The target is the cytoplasmic chaperone TorD from Enterobacteriaceae: MTPEQLALSEAIETAGGQSELARKLTASSGKEVKQQQVWNWLNREKRPPIKQSQHIESVTGIPKERLRPDVFQKSTDPAA

The starting antibody Fv, numbered sequentially along each chain, was: VH: QITLKESGPTLVKPTQTLTLTCTVSGFSLTDDAVHWIRQPPGKALEWLGVIYTDGSTLYNAAFMSRLTITKDNSKNQVVLTMNNMDPVDTATYYCARMDDDLDAFAYWGQGTLVTVSS VL: DIQMTQSPSSLSASVGDRVTITCKASQDIYDDLAWYQQKPGKAPKLLIYDATYRATGVPDRFSGSGYGTDFTFTISSLQPEDIATYFCQQNLPAPFTFGQGTKLEIK

Folding the sequences together gives this model.
């Protein structure tokens, strides 16, 4: 697994599964997310969409900087 | 060809309940969510809420006490119900759909102006 | 809720001018911003999605830029048919919120 896949897998486990993450993301963003999309992110894309990373952090605590390090800058105060 | 069309009364009295119907074509309500958005004259658009493919809803907190969105998948209809209308609710009401690839409101109905007046 | 603040609220320009409109989000929305054109009595028309990409059929004189909180919409050479109100919309979380609009006129 890539580091991004590992971060997403942790987020899925924290949420209670792919379907539960999808439901929580839908509630957080207002944009519908289906379980199959979560599966595609993990297995096909191997990372979540940039747009969803804020919502994944909000509902799971997994930092968006771990989910999409290609886009989000590290904090000036690195998390422990 | 994807289309949405709003229909319903154009004039309601204060305290009355507004009911608007959005009739969709070119897609199934089992495949895509439908949103309601309004625009008071000369003002910014306001997002009201959404009904998802599974029938669950999310409402803007500013309206949720008075707002109900329902649908009938077989009739291709989404229904907005808003209770206790007030003159400040005078607006053009739109139903709209996001494009999944664009993640933006690419499809809008023509809108219907609802005037709330004695 | 995320507030979207547009500037200016109105703008007068000549045909052929470069027009620039800005939109500021009250918090980081990454590239989750759309620009719409609305003519009187008509529904909004999507012009720009994901801050920078033109929707299908949108002329290439329309462009968008920005990331995070500060966004710019540009018409490179104003045409007479571009008279409209333009507004941004954040699409990161519900409630989805819209800028108050910029009314564009030809002088």
């Amino acid at each position: 697994m890539t580091p991004e896949q590992l971060a997403l897998s942790e987020a899925i486990e924290t949420a209670g599964g792919q379907s539960e993450l999808a439901r929580k993301l839908t509630a957080s963003s207002g944009k519908e997310v289906k379980q199959q999309q979560v599966w595609n992110w993990l297995n096909r894309e191997k990372r979540p969409p940039i747009k969803q990373s804020q919502h994944i952090e909000s509902v799971t605590g997994i930092p968006k900087e771990r989910l999409r390090p290609d886009v989000f800058q590290k904090s000036t105060d690195p998390a422990a | 060809q994807i289309t949405l069309k709003e229909s319903g009364p154009t004039l309601v009295k204060p305290t009355q309940t507004l009911t608007l119907t959005c009739t969709v074509s070119g897609f199934s309500l089992t495949d895509d969510a439908v949103h309601w958005i309004r625009q008071p004259p000369g003002k910014a658009l306001e997002w009201l809420g959404v009904i998802y493919t599974d029938g669950s809803t999310l409402y803007n907190a500013a309206f949720m006490s008075r707002l109900t969105i329902t649908k009938d998948n077989s009739k291709n209809q989404v229904v907005l119900t808003m209770n206790n209308m007030d003159p400040v609710d005078t607006a053009t009401y739109y139903c709209a759909r996001m494009d999944d690839d664009l993640d933006a409101f690419a499809y809008w109905g023509q809108g219907t102006l609802v005037t709330v007046s004695s | 809720d995320i507030q979207m603040t547009q500037s200016p609220s109105s703008l007068s320009a000549s045909v052929g001018d470069r027009v620039t409109i800005t939109c500021k989000a009250s918090q980081d929305i990454y590239d989750d911003l759309a620009w719409y054109q609305q003519k009187p009595g008509k529904a909004p028309k999507l012009l720009i999605y994901d801050a920078t990409y033109r929707a299908t059929g949108v002329p290439d004189r329309f462009s968008g830029s920005g990331y995070g909180t500060d966004f710019t919409f540009t018409i490179s050479s104003l045409q007479p048919e571009d008279i409209a109100t333009y507004f941004c919309q954040q699409n990161l979380p519900a409630p989805f919120t819209f800028g108050q609009g910029t009314k564009l006129e030809i002088k």

All structures and outcomes here are computed predictions, with no experiment behind them.

## Step 1: Light-chain Pro93

Changing light-chain proline 93 to glycine raised the predicted affinity, and this design became the baseline. The starting antibody could not be placed reliably on the target, whereas the new one could, with Gly93 in CDR-L3 just grazing the target's Ser28, Ser29 and His55. With so little direct contact, the benefit probably came from freeing the backbone or clearing away the proline ring.

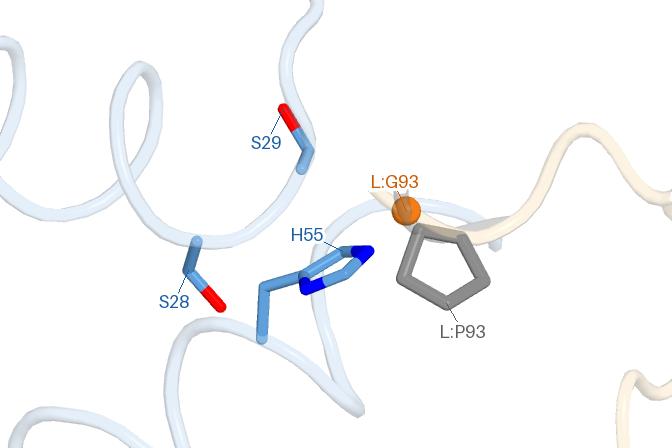
Light-chain proline 93 to glycine, with the old side chain in gray, the new residue in orange and the target's Ser28, Ser29 and His55 in blue. Only one of the repeated predictions is pictured each time, with dashes for its possible hydrogen bonds; the text goes by what most predictions agree on, which may be fewer bonds.

## Step 2: Heavy-chain Tyr52

Heavy-chain tyrosine 52 to valine was predicted to be neutral, so the baseline stayed. In CDR-H2, the tyrosine had rested against the target's Thr26, Gly30 and Glu32 and hydrogen-bonded to the Gly30 backbone. Valine kept only Thr26.

Shifts elsewhere may have compensated. The heavy-chain Asp31 backbone gained a hydrogen bond to target Lys34, light-chain Tyr30 and Leu92 met target Ile50 and Lys51 respectively, and heavy-chain Asp54 no longer sat near the like charge of target Glu32.

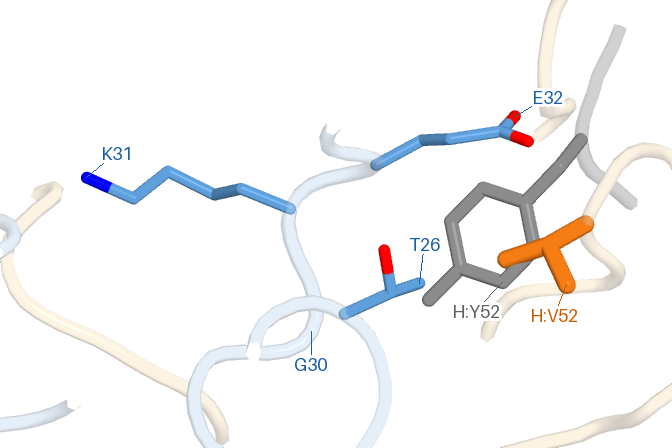
Heavy-chain tyrosine 52 to valine, beside the target's Thr26, Gly30, Lys31 and Glu32.

## Step 3: Both CDR3 loops

Heavy-chain aspartate 103 to glycine, light-chain asparagine 91 to glycine and light-chain phenylalanine 96 to leucine together ranked far lower and were dropped. Asp103 had formed salt bridges with the target's Lys31 and Lys51, the Asn91 backbone had hydrogen-bonded to Lys31, and Phe96 had packed against target Gly30 and Lys31. Afterward, no dependable binding mode emerged. Dismantling the surroundings of Lys31 is a likely cause, though no single change can be blamed.

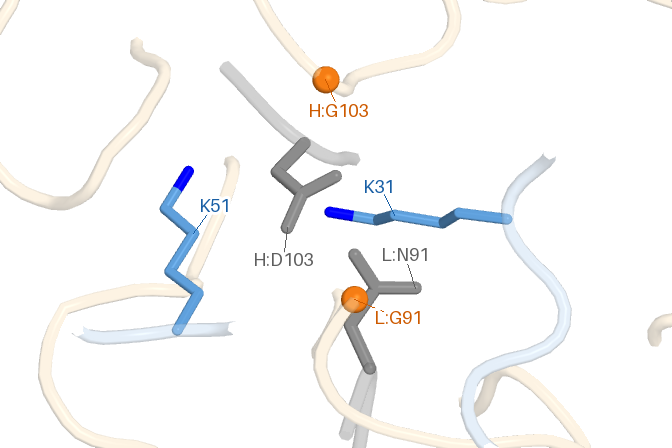
Heavy-chain aspartate 103 to glycine and light-chain asparagine 91 to glycine, with the target's Lys31 and Lys51.

## Step 4: Heavy-chain Tyr52

The calculation disfavored heavy-chain tyrosine 52 to lysine, and tyrosine stayed. Its ring had covered the target's Thr26, Gly30 and Glu32, but with lysine the antibody's placement became uncertain. Although a positive charge might seem a good partner for Glu32, a flexible, charged chain was probably a poor substitute for a largely nonpolar surface.

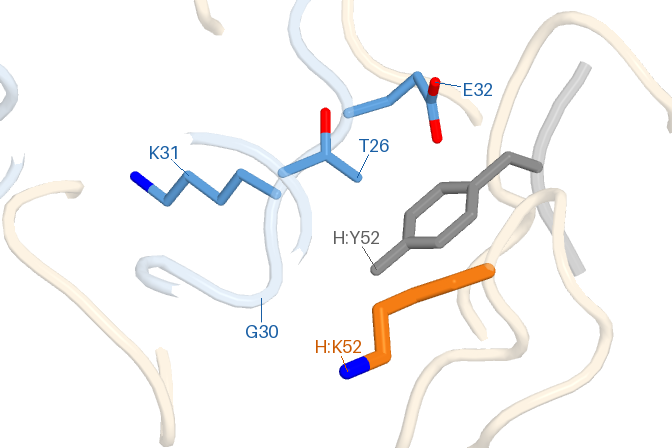
Heavy-chain tyrosine 52 to lysine, near the target's Thr26, Gly30, Lys31 and Glu32.

## Step 5: Heavy-chain Thr53

Heavy-chain threonine 53 to asparagine had a negative predicted effect and was not kept. Threonine had packed against target Glu32 and hydrogen-bonded to it through both backbone and side chain. The asparagine version gave no trustworthy complex. Both residues are polar, which suggests that threonine's particular shape and reach mattered.

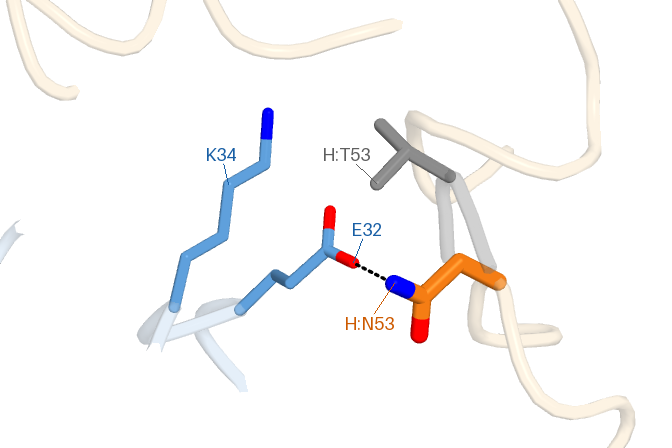
Heavy-chain threonine 53 to asparagine, with the target's Glu32 and Lys34.

## Step 6: Light-chain Leu92

Light-chain leucine 92 to tyrosine ranked higher and joined the baseline. Leucine had held target His55 through a backbone hydrogen bond. Tyrosine preserved that bond and also packed against the histidine, as flat aromatic rings readily do. This apparently outweighed the loss of a hydrogen bond between the backbones of light-chain Ala94 and target Ser29.

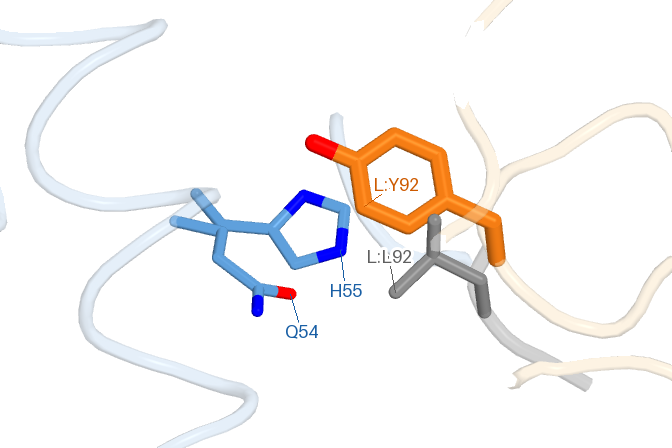
Light-chain leucine 92 to tyrosine, beside the target's Gln54 and His55.

## Step 7: Heavy-chain Tyr52

With heavy-chain tyrosine 52 changed to tryptophan, predicted affinity was far lower, and the baseline stood. Tyrosine's fit against the target's Thr26, Gly30 and Glu32 gave way to a complex that could not be modelled with confidence. The double ring may simply have been too large for this spot.

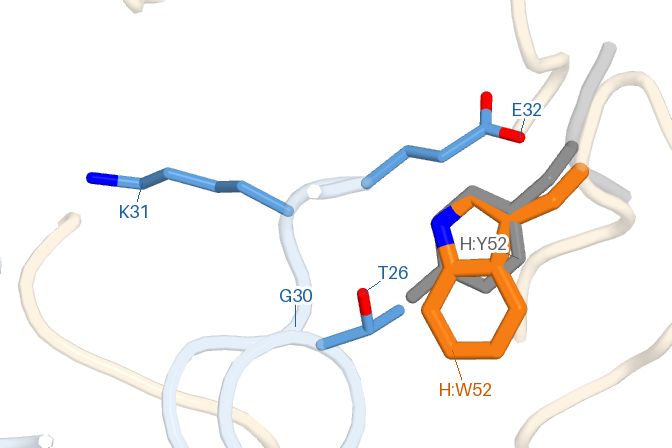
Heavy-chain tyrosine 52 to tryptophan, with the target's Thr26, Gly30, Lys31 and Glu32.

## Step 8: Light-chain Tyr53

Light-chain tyrosine 53 to asparagine left the ranking about the same and was not adopted. Neither residue at this CDR-L2 position made a consistent contact with the target, which plausibly explains the indifference.

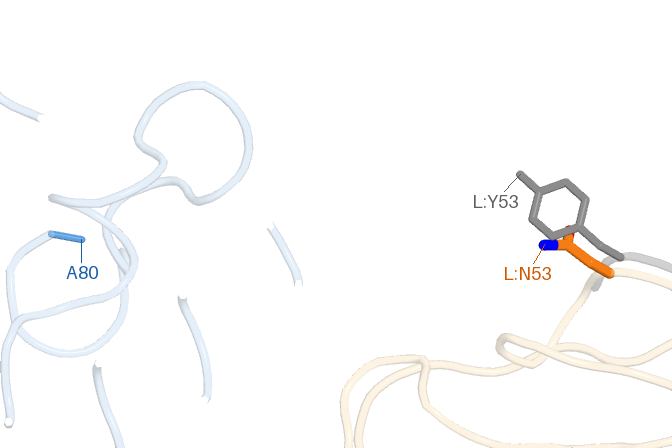
Light-chain tyrosine 53 to asparagine, shown with the target's Ala80.

## Step 9: CDR-H2 and CDR-L1

Combining heavy-chain tyrosine 52 to glutamine, light-chain tyrosine 30 to isoleucine and light-chain aspartate 32 to tryptophan was predicted to be strongly deleterious, and the set was discarded. Tyr52 had lain against the target's Thr26, Gly30 and Glu32, Tyr30 had packed against target Gln54, and Asp32 had formed a salt bridge with target Lys51. No reliable arrangement survived. Losing either ring, or putting a bulky residue beside Lys51, could have been responsible.

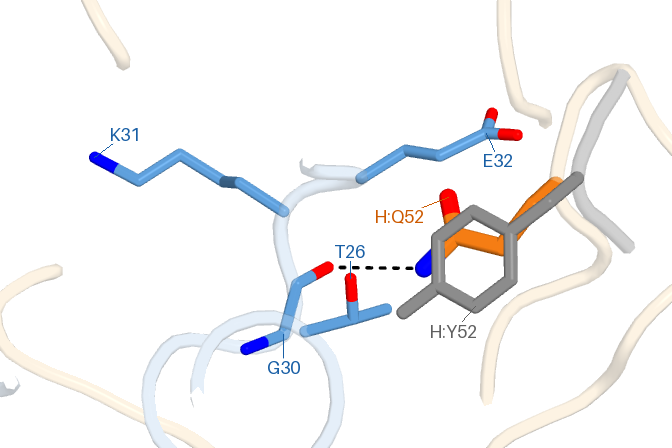
Heavy-chain tyrosine 52 to glutamine, near the target's Thr26, Gly30, Lys31 and Glu32.

## Step 10: Heavy-chain His35

Heavy-chain histidine 35 to tyrosine ranked lower, so histidine remained. This CDR-H1 residue had only brushed target Gly30. Tyrosine hydrogen-bonded to that glycine's backbone, and light-chain Phe96 gained packing against target Ser29. These added contacts do not explain the decline.

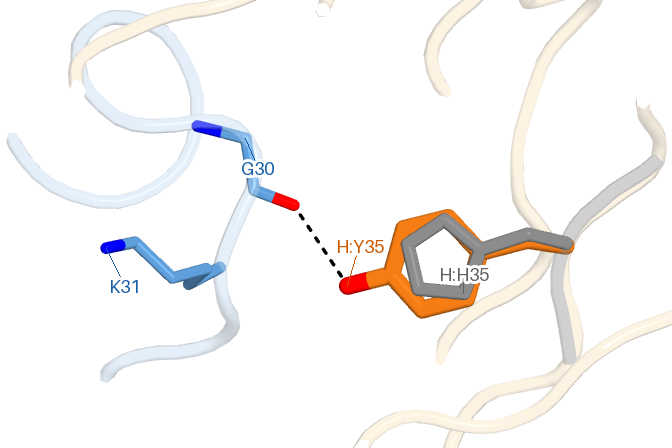
Heavy-chain histidine 35 to tyrosine, with the target's Gly30 and Lys31.

## Step 11: CDR-H1, CDR-H2 and CDR-L1

Heavy-chain aspartate 32 to histidine, heavy-chain tyrosine 52 to phenylalanine and light-chain aspartate 32 to asparagine were, as a group, strongly favored by the calculation. All three entered the baseline.

Phe52 gave up the hydrogen bond to target Gly30, but kept the tyrosine's packing and extended it to target Lys31. Light-chain Asn32 replaced the packing and salt bridge with target Lys51 by a hydrogen bond, while heavy-chain position 32 had no stable target contact before or after. Elsewhere, heavy-chain Leu58 settled against target Ala27, and light-chain Ala94 gained a backbone-to-backbone hydrogen bond with target Ser28. Removing the tyrosine hydroxyl may have allowed a closer fit, but the contributions cannot be separated.

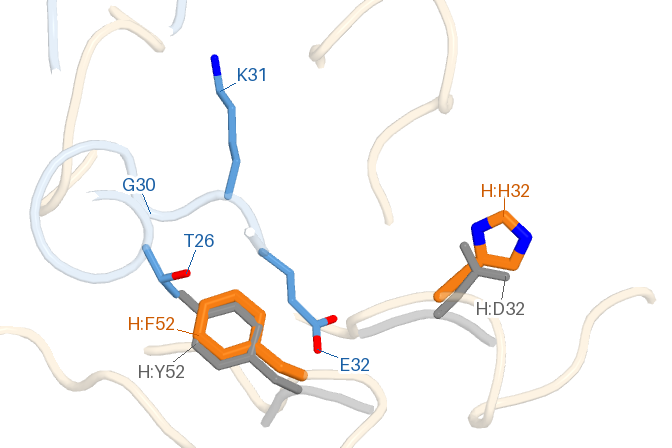
Heavy-chain tyrosine 52 to phenylalanine and aspartate 32 to histidine, with the target's Thr26, Gly30, Lys31 and Glu32.

## Step 12: CDR-H2 and CDR-L3

Heavy-chain aspartate 54 to glutamate, light-chain tyrosine 92 to glycine and light-chain alanine 94 to leucine had a large negative predicted effect and were set aside. Glu54 still held a negative charge near target Glu32. Gly92 scarcely reached target His55, losing both packing and the hydrogen bond. Leu94 exchanged the backbone bond to target Ser28 for packing against Ser29 and Gly30. Heavy-chain Phe52 and light-chain Phe96 also lost their packing against target Lys31, suggesting that the disturbance spread.

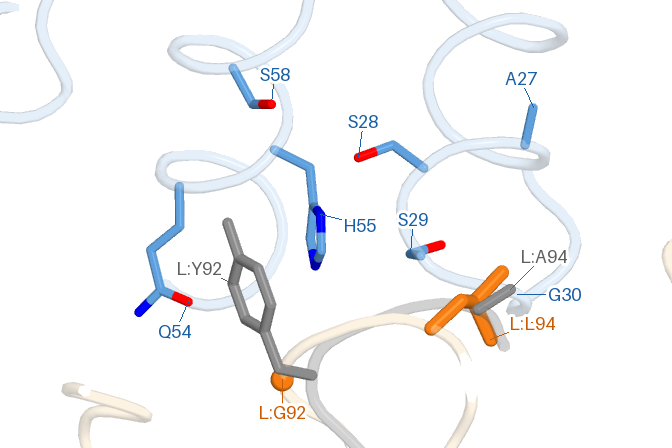
Light-chain alanine 94 to leucine and tyrosine 92 to glycine, with the target's Ala27 through Gly30, Gln54, His55 and Ser58.

## Step 13: Light-chain Tyr30

Changing light-chain tyrosine 30 to leucine lowered the predicted affinity, and the baseline held. By now, this tyrosine lay against the target's Gln54, Lys64 and Phe72. Leucine reached only Gln54, and although light-chain Tyr92 also picked up that glutamine, this apparently did not make up for the ring's wider coverage.

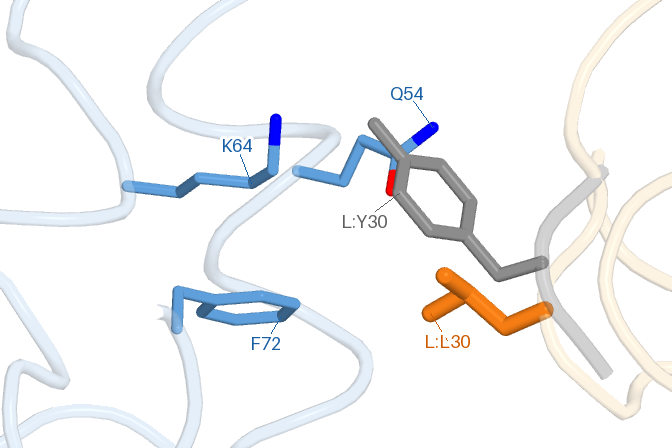
Light-chain tyrosine 30 to leucine, beside the target's Gln54, Lys64 and Phe72.

## Step 14: Light-chain Gly93

Light-chain glycine 93 to threonine was predicted to be deleterious, so glycine was retained. Both only skimmed the target's Ser28, Ser29 and His55, so the contacts offer no explanation. Since glycine also outranked proline, the loop may need its flexibility or small size.

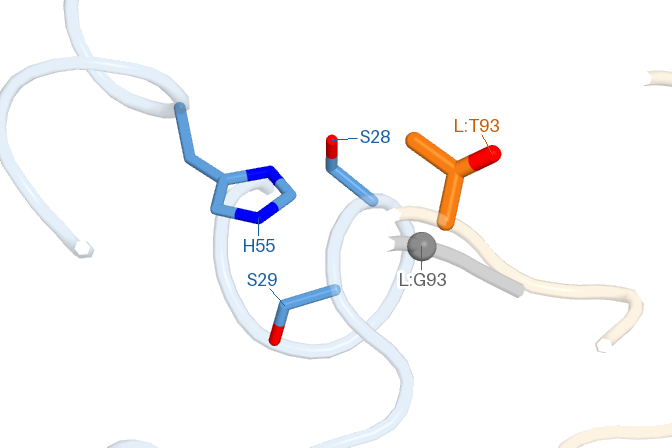
Light-chain glycine 93 to threonine, near the target's Ser28, Ser29 and His55.

## Step 15: Light-chain Tyr30

Light-chain tyrosine 30 to histidine ranked lower and was not carried forward. Histidine kept the packing against target Gln54 and added a hydrogen bond to it, but lost target Lys64 and Phe72. As with leucine, the smaller side chain seemed unable to span the patch.

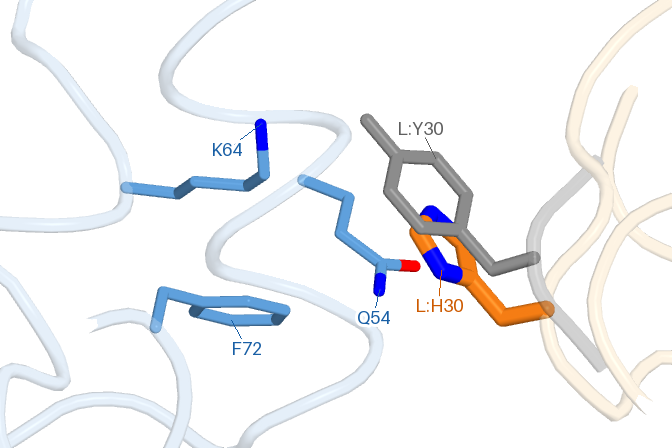
Light-chain tyrosine 30 to histidine, with the target's Gln54, Lys64 and Phe72.

## What the predictions favored

The best design came from step 11 and ranked far higher than the start, with moderate confidence in its modelled interface. It carried heavy-chain His32 and Phe52, plus light-chain Asn32, Tyr92 and Gly93: VH: QITLKESGPTLVKPTQTLTLTCTVSGFSLTDHAVHWIRQPPGKALEWLGVIFTDGSTLYNAAFMSRLTITKDNSKNQVVLTMNNMDPVDTATYYCARMDDDLDAFAYWGQGTLVTVSS VL: DIQMTQSPSSLSASVGDRVTITCKASQDIYDNLAWYQQKPGKAPKLLIYDATYRATGVPDRFSGSGYGTDFTFTISSLQPEDIATYFCQQNYGAPFTFGQGTKLEIK

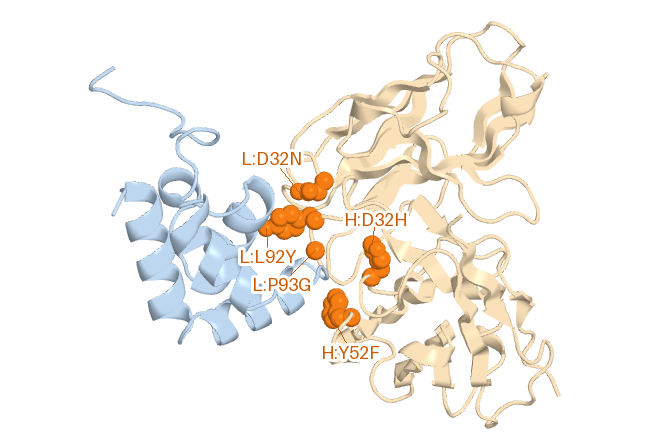
The final complex, with the target in pale blue, the binder in pale orange and side chains that differ from the start as orange spheres.

The predictions favored a binder that enclosed target Lys31, with heavy-chain Asp103 pairing with its charge and nonpolar heavy-chain Phe52, heavy-chain Met98 and light-chain Phe96 packed around it. Next door, the small, polar heavy-chain Thr53 hydrogen-bonded to target Glu32 and Lys34. Target Lys51 took acidic and polar partners: salt bridges from light-chain Asp31 and Asp50, and a hydrogen bond from light-chain Asn32.

On the light chain, the calculation also preferred tyrosine at 30 to span target Gln54, Lys64 and Phe72, tyrosine at 92 against target His55, and glycine at 93. Heavy-chain position 52 appeared to suit a largely nonpolar residue no bigger than tyrosine, with even valine tolerated.

The predictions argued against lysine or tryptophan at heavy-chain 52, asparagine at heavy-chain 53, tyrosine at heavy-chain 35, smaller residues at light-chain 30, proline or threonine at light-chain 93, and stripping away the side chains around target Lys31.